The target is a glyoxalase family protein from Aquificales, with the sequence: MDKLPEDENSIEKGVIFRPHHVSITVKDPEKSRNFYKLFGFKEVFRWSDSSTTVIHMKLNDLILEIFSFKETESSSDQRESLEEELKIIGVKHFALRVKDIQKAKKFLSEIGIVPENTRINKGRTGILYFFIRDPDGIFVEIVQDDRNI

The starting design is a 66-residue minibinder: DEELERELAQMSSSTLIRILRYILRQAGASGSNSRFSNLSKPELIRLIEILLDDNDALQEEFYRIR

This is the structural model for those sequences.
């Protein structure tokens, strides 16, 4: 599509918003790049200087912006439970949608990304979900959402 | 790459699992209790292809360890 269509989500004629990206900071950008390739992300942009690396990885309409800095401070918060993390004000996690969450869980456990006994939960909206951690401990939600929204 | 896929197809599942385990370690998939034996041969091949795609360093390692 060479141009954006009129979008029912626009607030005002002539101003149309669409989703673009989420950002994460990681310790090792090549490890993260390889990790997210397992989910279908592909690198579409890269830039670096002596202290900073930026990678954009795209999965359909979602861009994952990966930052890496020479002087990155580790966060002990990455060892906290999801429940504790959710109570802290701020951006929490992003999600990846699947058609069949049982197959996704089976696959991810087979390659060692989640324990085999990981529970699939049902959210208050009726979605099915579970969480994984990326190589830096960042939460990523796997979601099956059968609603027509 | 049809040549890569043909080469992988000639390998045993145990060889493919050994290669995949090594390459997945570079991706931060650190599950020591992985159940690669539950993956079909086509699934093993597809994962290796995904990880090697657009990655010269991993491709060099692949040809060294195969």
């Amino acid at each position: 599509m060479d141009k954006l269509p009129e979008d029912e989500n626009s607030i005002e004629k002539g101003v149309i918003f669409r989703p673009h990206h989420v950002s994460i900071t990681v310790k090792d950008p090549e490890k993260s790049r390889n990790f997210y390739k397992l989910f279908g992300f592909k690198e579409v942009f890269r830039w670096s200087d002596s202290s900073t690396t930026v990678i954009h990885m795209k999965l359909n309409d979602l861009i994952l912006e990966i930052f890496s800095f020479k002087e990155t401070e580790s966060s002990s918060d990455q060892r906290e439970s999801l429940e504790e993390e959710l109570k802290i004000i701020g951006v929490k996690h992003f999600a990846l949608r699947v058609k069949d969450i049982q197959k996704a869980k089976k696959f991810l456990s087979e390659i060692g990304i989640v324990p085999e006994n990981t529970r699939i939960n049902k959210g208050r909206t009726g979605i099915l979900y579970f969480f994984i951690r990326d190589p830096d401990g960042i939460f990523v939600e796997i979601v099956q959402d059968d609603r027509n929204i | 790459d049809e040549e890569l896929e043909r080469e992988l197809a000639q390998m045993s599942s145990s060889t493919l699992i050994r290669i995949l385990r090594y390459i997945l370690r570079q991706a931060g998939a650190s599950g020591s209790n992985s159940r690669f034996s539950n993956l079909s041969k086509p699934e093993l091949i597809r994962l290796i292809e995904i990880l090697l795609d657009d990655n010269d360093a991993l491709q060099e390692e692949f040809y060294r360890i195969r």

The site spans two helical stretches of the target, around residues 30–38 and 106–111, and the loop after the second. Hydrophobic target residues F35, L38, F107, I111 and I113 lie among polar N34 and charged R33, K37, E110 and E116. The binder meets them with its second and third helices and the adjoining loops. Every structure and binding effect described here is a computational prediction, with no experimental measurement behind it. Below, residues belong to the binder unless marked as the target's.

The first mutant carries the loop substitutions S34A and N38R. S34 only grazes target S109 through G112, while N38 rests on target E110. The mutant ranks higher than the starting design and becomes the running best. A34 now packs against target I111, and R38 keeps the E110 contact while forming a salt bridge to target E116. A methyl group plausibly suits the isoleucine, and a long cation the glutamates, though their contributions cannot be separated.

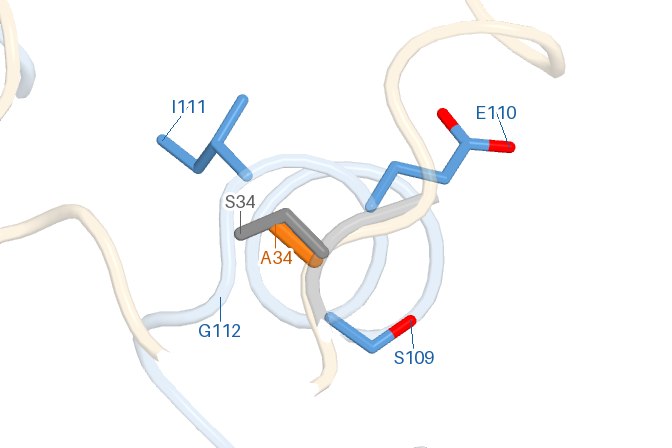
S34A is shown with the old side chain in gray, the new one in orange, and target S109, E110, I111 and G112 in blue. Each close-up shows one of several predicted models, with close polar atoms joined by dashes; the text counts only contacts that most of the models share.

Next come A29V and L39V, at loop positions that touch target I113 and E110, respectively. The modelled interface improves greatly, and both valines are carried forward. V29 reaches target F35 as well as I113, V39 stays on target E110, and the backbone of Q26 gains a hydrogen bond to target N34. E43 also no longer lies close to the like-charged target E110. Fuller hydrophobic packing and reduced repulsion may both contribute.

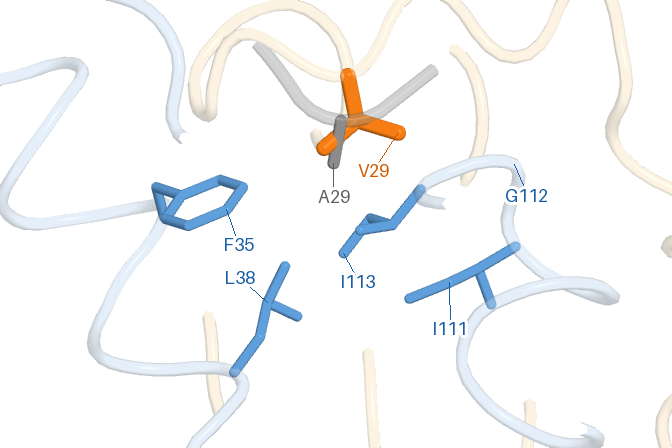
A29V is shown with target F35, L38, I111 and I113.

L51S and D54L alter the third helix and the loop after it. L51 lies against target N34 and L38, with a backbone hydrogen bond to target K37; D54 holds target R33 through a salt bridge and a backbone hydrogen bond. This mutant ranks far lower than the running best. It cannot be placed reliably on the target, so its contacts are unknown, but removing both a hydrophobic contact and a charge pair is a likely cause.

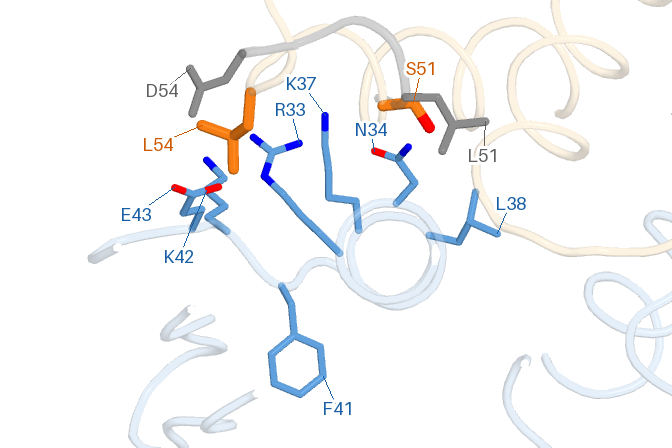
D54L and L51S are shown with target R33, N34, K37 and L38.

Another mutant combines V29L, V39A and L51F. V29 contacts target F35 and I113, V39 target E110, and L51 target N34, K37 and L38. The combination comes out far behind in the prediction, with no dependable bound arrangement. Larger side chains at 29 and 51 may crowd the site, or alanine may leave a gap at 39.

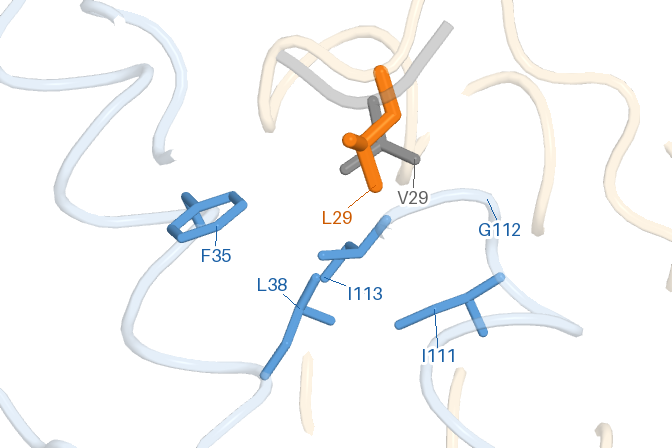
V29L appears beside target F35, L38, I111 and I113.

R46H and L52E change third-helix residues that only brush target F107 and K37, respectively. The modelled interface deteriorates sharply. Neither new residue keeps a steady contact, I50 loses its hold on target K37, and R38 stops packing against target E110. L24 gains target I111 and D53 pairs with target R33, but E43 approaches target E110 again. Both substitutions make the helix more negative, which may shift how it sits.

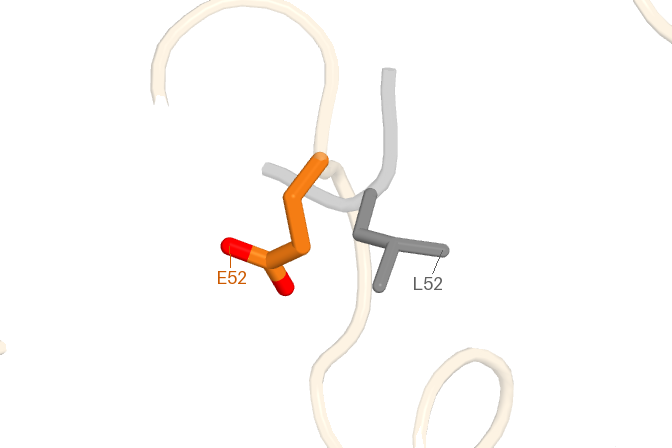
L52E is shown with no target residue near enough to draw.

In the second helix, A27 nestles against target N34 and F35; in the third, E43 skims target F107. Substituting them together, as A27V and E43A, is computed to be strongly unfavorable. V27 retains only target N34, A43 has no lasting contact, and both Q26 and L51 lose their interactions with target N34. Branched valine may be too bulky where the helix approaches the target closely, although its effect is not isolated.

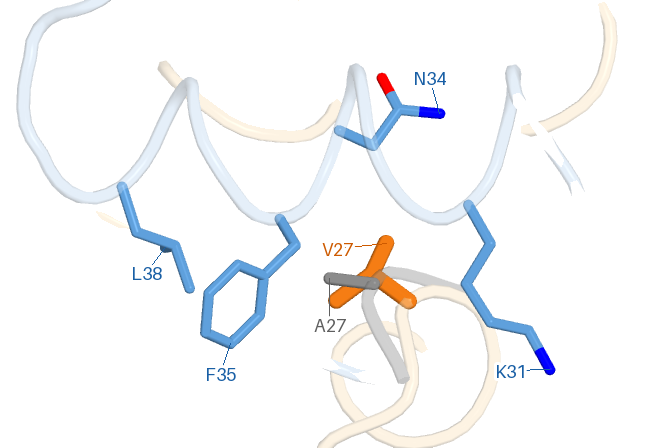
A27V is shown with target K31, N34, F35 and L38.

L24V, E43V and L47N are then made together. L24 sits against target L38, and L47 against target F107, which E43 lightly touches. The result ranks far below the running best. V24 loses its contact, while V43 and N47 meet target F107 much as before. In the loop, V29 and N33 gain target G112, and N33 also target V114, but A34 and R38 lose their packing. Shortening one leucine and making the other polar probably weakens the hydrophobic support for the helices.

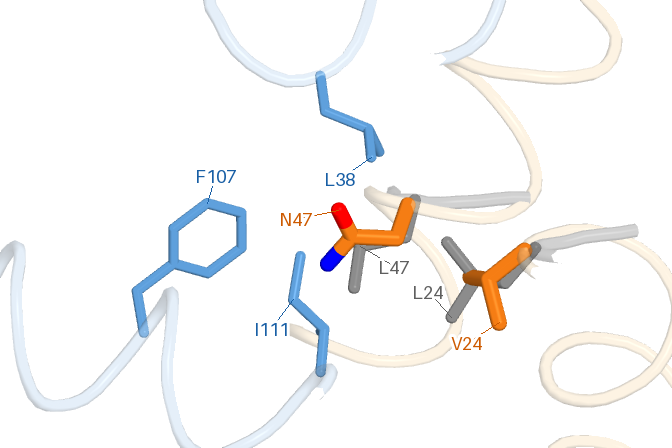
L47N and L24V appear with target L38, F107 and I111.

R35S and R46E replace two arginines. R35 makes a backbone-to-backbone hydrogen bond with target E110 and both packs and pairs with target E116, whereas R46 scarcely reaches target F107. The prediction puts this mutant far behind. S35 merely grazes target E110, E46 makes no steady contact, and packing is lost between A27 and target F35 and between R38 and target E110. Losing positive charge near an acidic patch may unsettle the loop and its backbone bond.

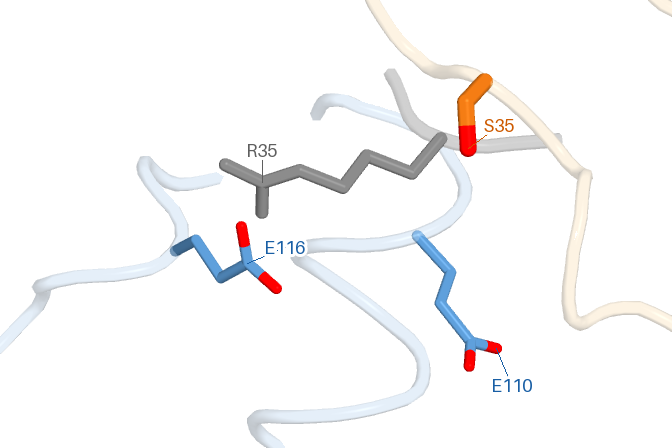
R35S is shown with target E110 and E116.

A34V and R38W enlarge two loop residues: A34, which touches target I111, and R38, which rests on target E110 and pairs with target E116. The change is computed to be highly unfavorable. V34 still meets target I111, V29 adds target G112, and W38 lies against both glutamates without a salt bridge. Aromatic packing seems a poor replacement for charge pairing here, though crowding by V34 could also matter.

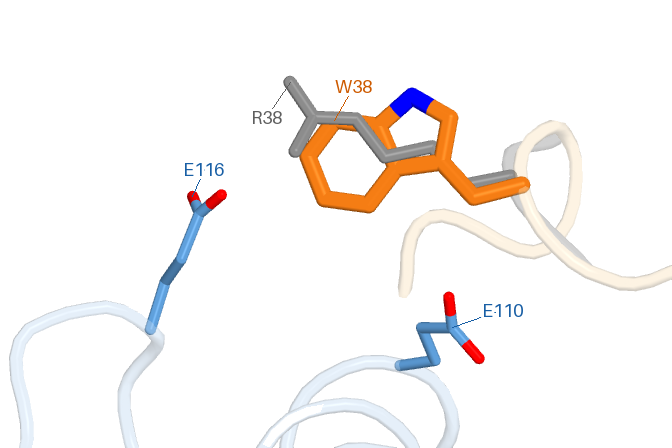
R38W appears beside target E110 and E116.

The next substitutions are Q26M and L58M. Q26, in the second helix, bonds to target N34 through its backbone, and L58, in the fourth, has no steady target contact. This mutant comes out ahead in the prediction and becomes the running best. M26 preserves the backbone bond and M58 now packs against target N34, although A27 loses target F35. The reach of flexible methionine at 58 may explain the gain, but M26 could share in it.

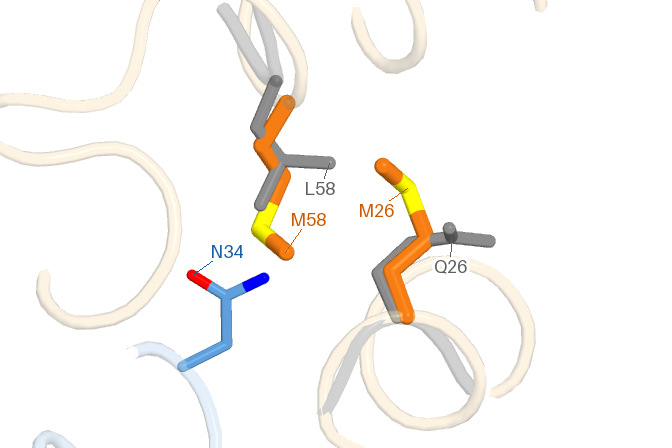
Q26M and L58M are shown with target N34.

L47T and D53E modify the leucine on target F107 and a loop aspartate whose backbone bonds to target K37. The ranking is essentially unchanged, so neither is kept. T47 only brushes target L38 and F107, while E53 keeps the backbone bond and adds a salt bridge to target K42. V29 and E43 gain packing on target G112 and F107, respectively. The gains may offset looser packing at 47, or all these changes may matter little.

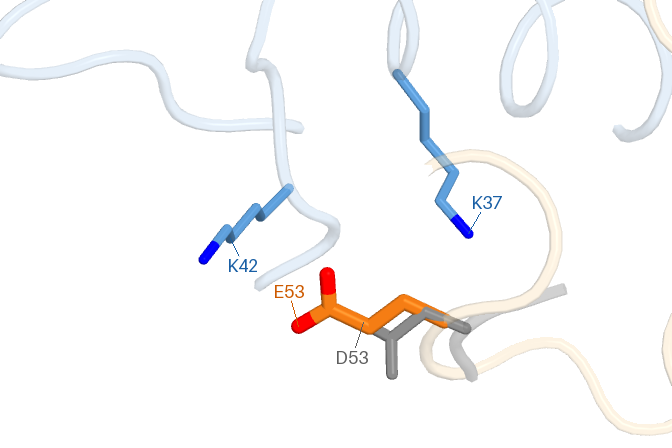
D53E is shown with target K37 and K42.

F36Y is paired with D54N. In the running best, loop residue F36 lies against target I111, and D54 forms its salt bridge and backbone bond with target R33. The modelled interface deteriorates greatly. Y36 trades its packing for a hydrogen bond to the backbone of target E110, and N54 leaves target R33, barely reaching target K37. Although both substitutions roughly conserve shape, the new bond apparently cannot replace the lost interactions.

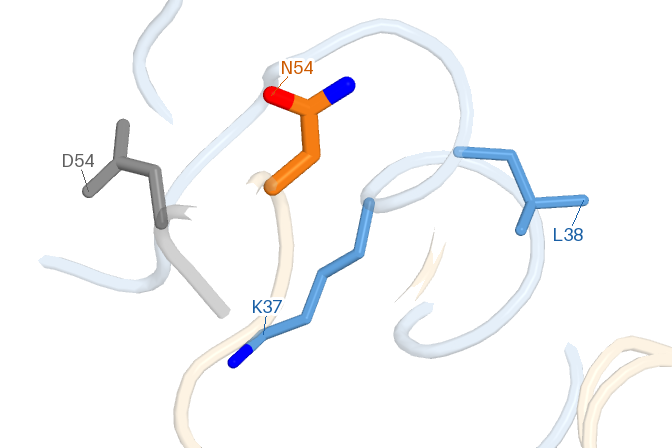
D54N is shown near target K37 and L38, with the old binder laid onto the new pose.

D53E is tried again, now with R35K. The backbone of D53 bonds to target K37, while R35 bonds to the backbone of target E110 and pairs with target E116. The mutant comes out about level, and the running best stands. Both backbone bonds survive and E53 pairs with target K42, but the salt bridges from position 35 to target E116 and from D54 to target R33 disappear. Neither lost bridge seems indispensable in this setting, though the new one may compensate.

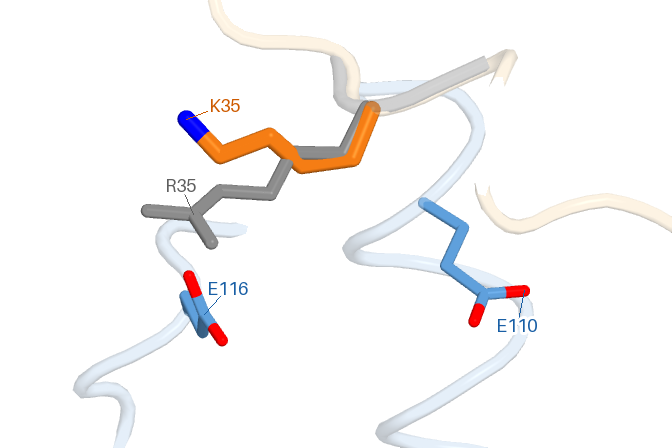
R35K is shown with target E110 and E116.

R35K is also combined with L47I, changing the arginine at target E110 and E116 and the leucine on target F107. The computed effect is roughly neutral, and neither substitution is retained. I47 still packs against target F107, and K35 keeps the backbone bond without the salt bridge. With no replacement bridge this time, the result suggests that the backbone bond matters more at 35.

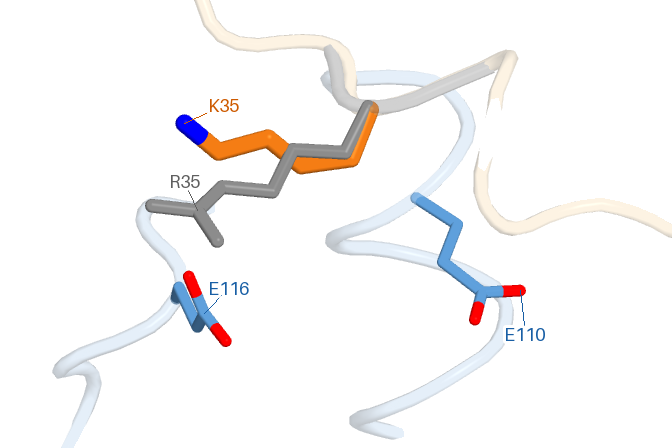
R35K in this mutant appears beside target E110 and E116.

S30D, L52M and D56P lie away from the main contacts. S30, in a loop, and D56, in the fourth helix, have no steady target partner, and L52 just grazes target K37. The mutant ranks higher, and all three substitutions enter the running best. None of the new residues touches the target consistently, so contacts do not explain the gain. One possibility is that proline steadies the start of the fourth helix.

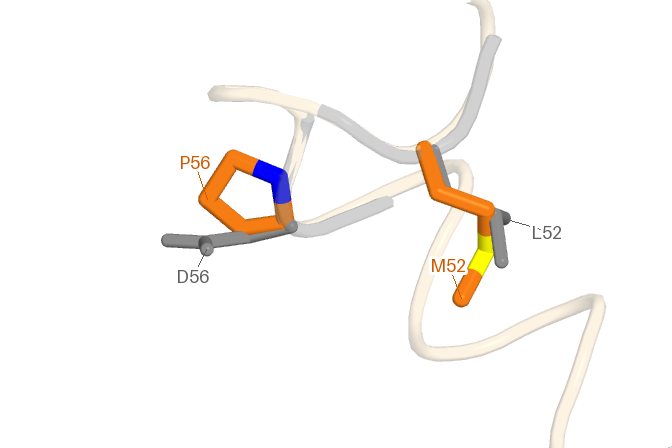
L52M and D56P are shown with no target residue close enough to include.

M26D, A27Y and V29Y reshape the second helix and the following loop. M26 and A27 contact target N34, and V29 contacts target F35 and I113. This mutant falls far behind in the prediction. Y29 spreads over target F35, L38, I111 and I113 and bonds to the backbone of that I111. The backbone of Y27 bonds to target N34, while D26 only skims target K31. I50 and L51 gain contacts, but L24 loses target L38, M58 loses target N34, and D54 nears the like-charged target E43. The tyrosines may win local contacts by displacing the rest of the binder.

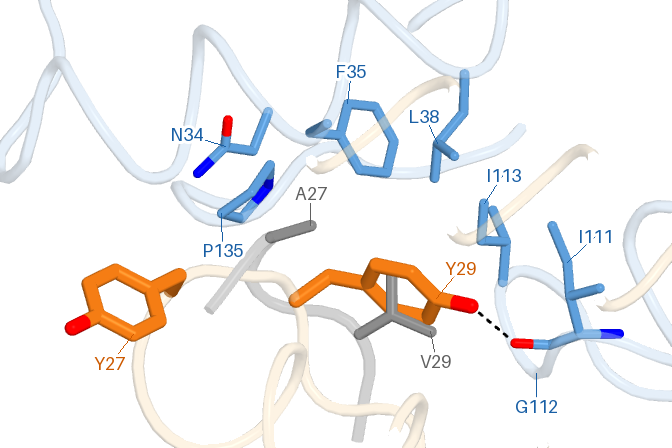
V29Y and A27Y are shown with target N34, F35, L38, I111 and I113.

The best design overall carries Q26M, A29V, S30D, S34A, N38R, L39V, L52M, D56P and L58M. It ranks far higher than the start, and its interface is predicted with confidence. Its sequence is: DEELERELAQMSSSTLIRILRYILRMAGVDGSNARFSRVSKPELIRLIEILMDDNPAMQEEFYRIR

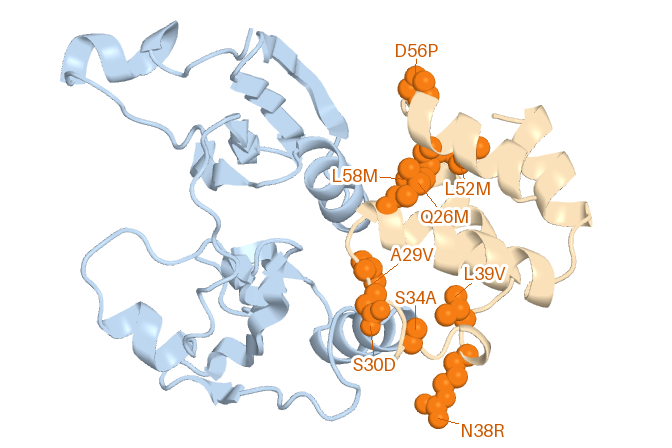
The final complex is shown with the target in pale blue, the binder in pale orange, and side chains that differ from the start as orange spheres.

For this target, the predictions favor closely fitted nonpolar side chains on the hydrophobic patch: L24 and L51 on target L38, V29 on target F35 and I113, and A34 and F36 on target I111. Position 47, on target F107, accepts leucine or isoleucine, and threonine alongside D53E. Target N34 is best met by small A27, flexible M58 and hydrogen bonds from N55 and the backbone of M26. At the charged edges, the predictions favor R38 and a long basic residue at 35 facing target E110 and E116, with V39 packed alongside, and aspartate at 54 facing target R33. Backbone hydrogen bonds from 35 to target E110, from 50 and 53 to target K37, and from 54 to target R33 appear worth preserving.

The predictions disfavor extra bulk at 27, 29 and 34, a shorter side chain at 24, serine or phenylalanine at 51, tyrosine at 36, uncharged residues at 35, 38 and 54, and a more acidic third helix. Because every mutant combines substitutions, each of these preferences is an inference from changes made together.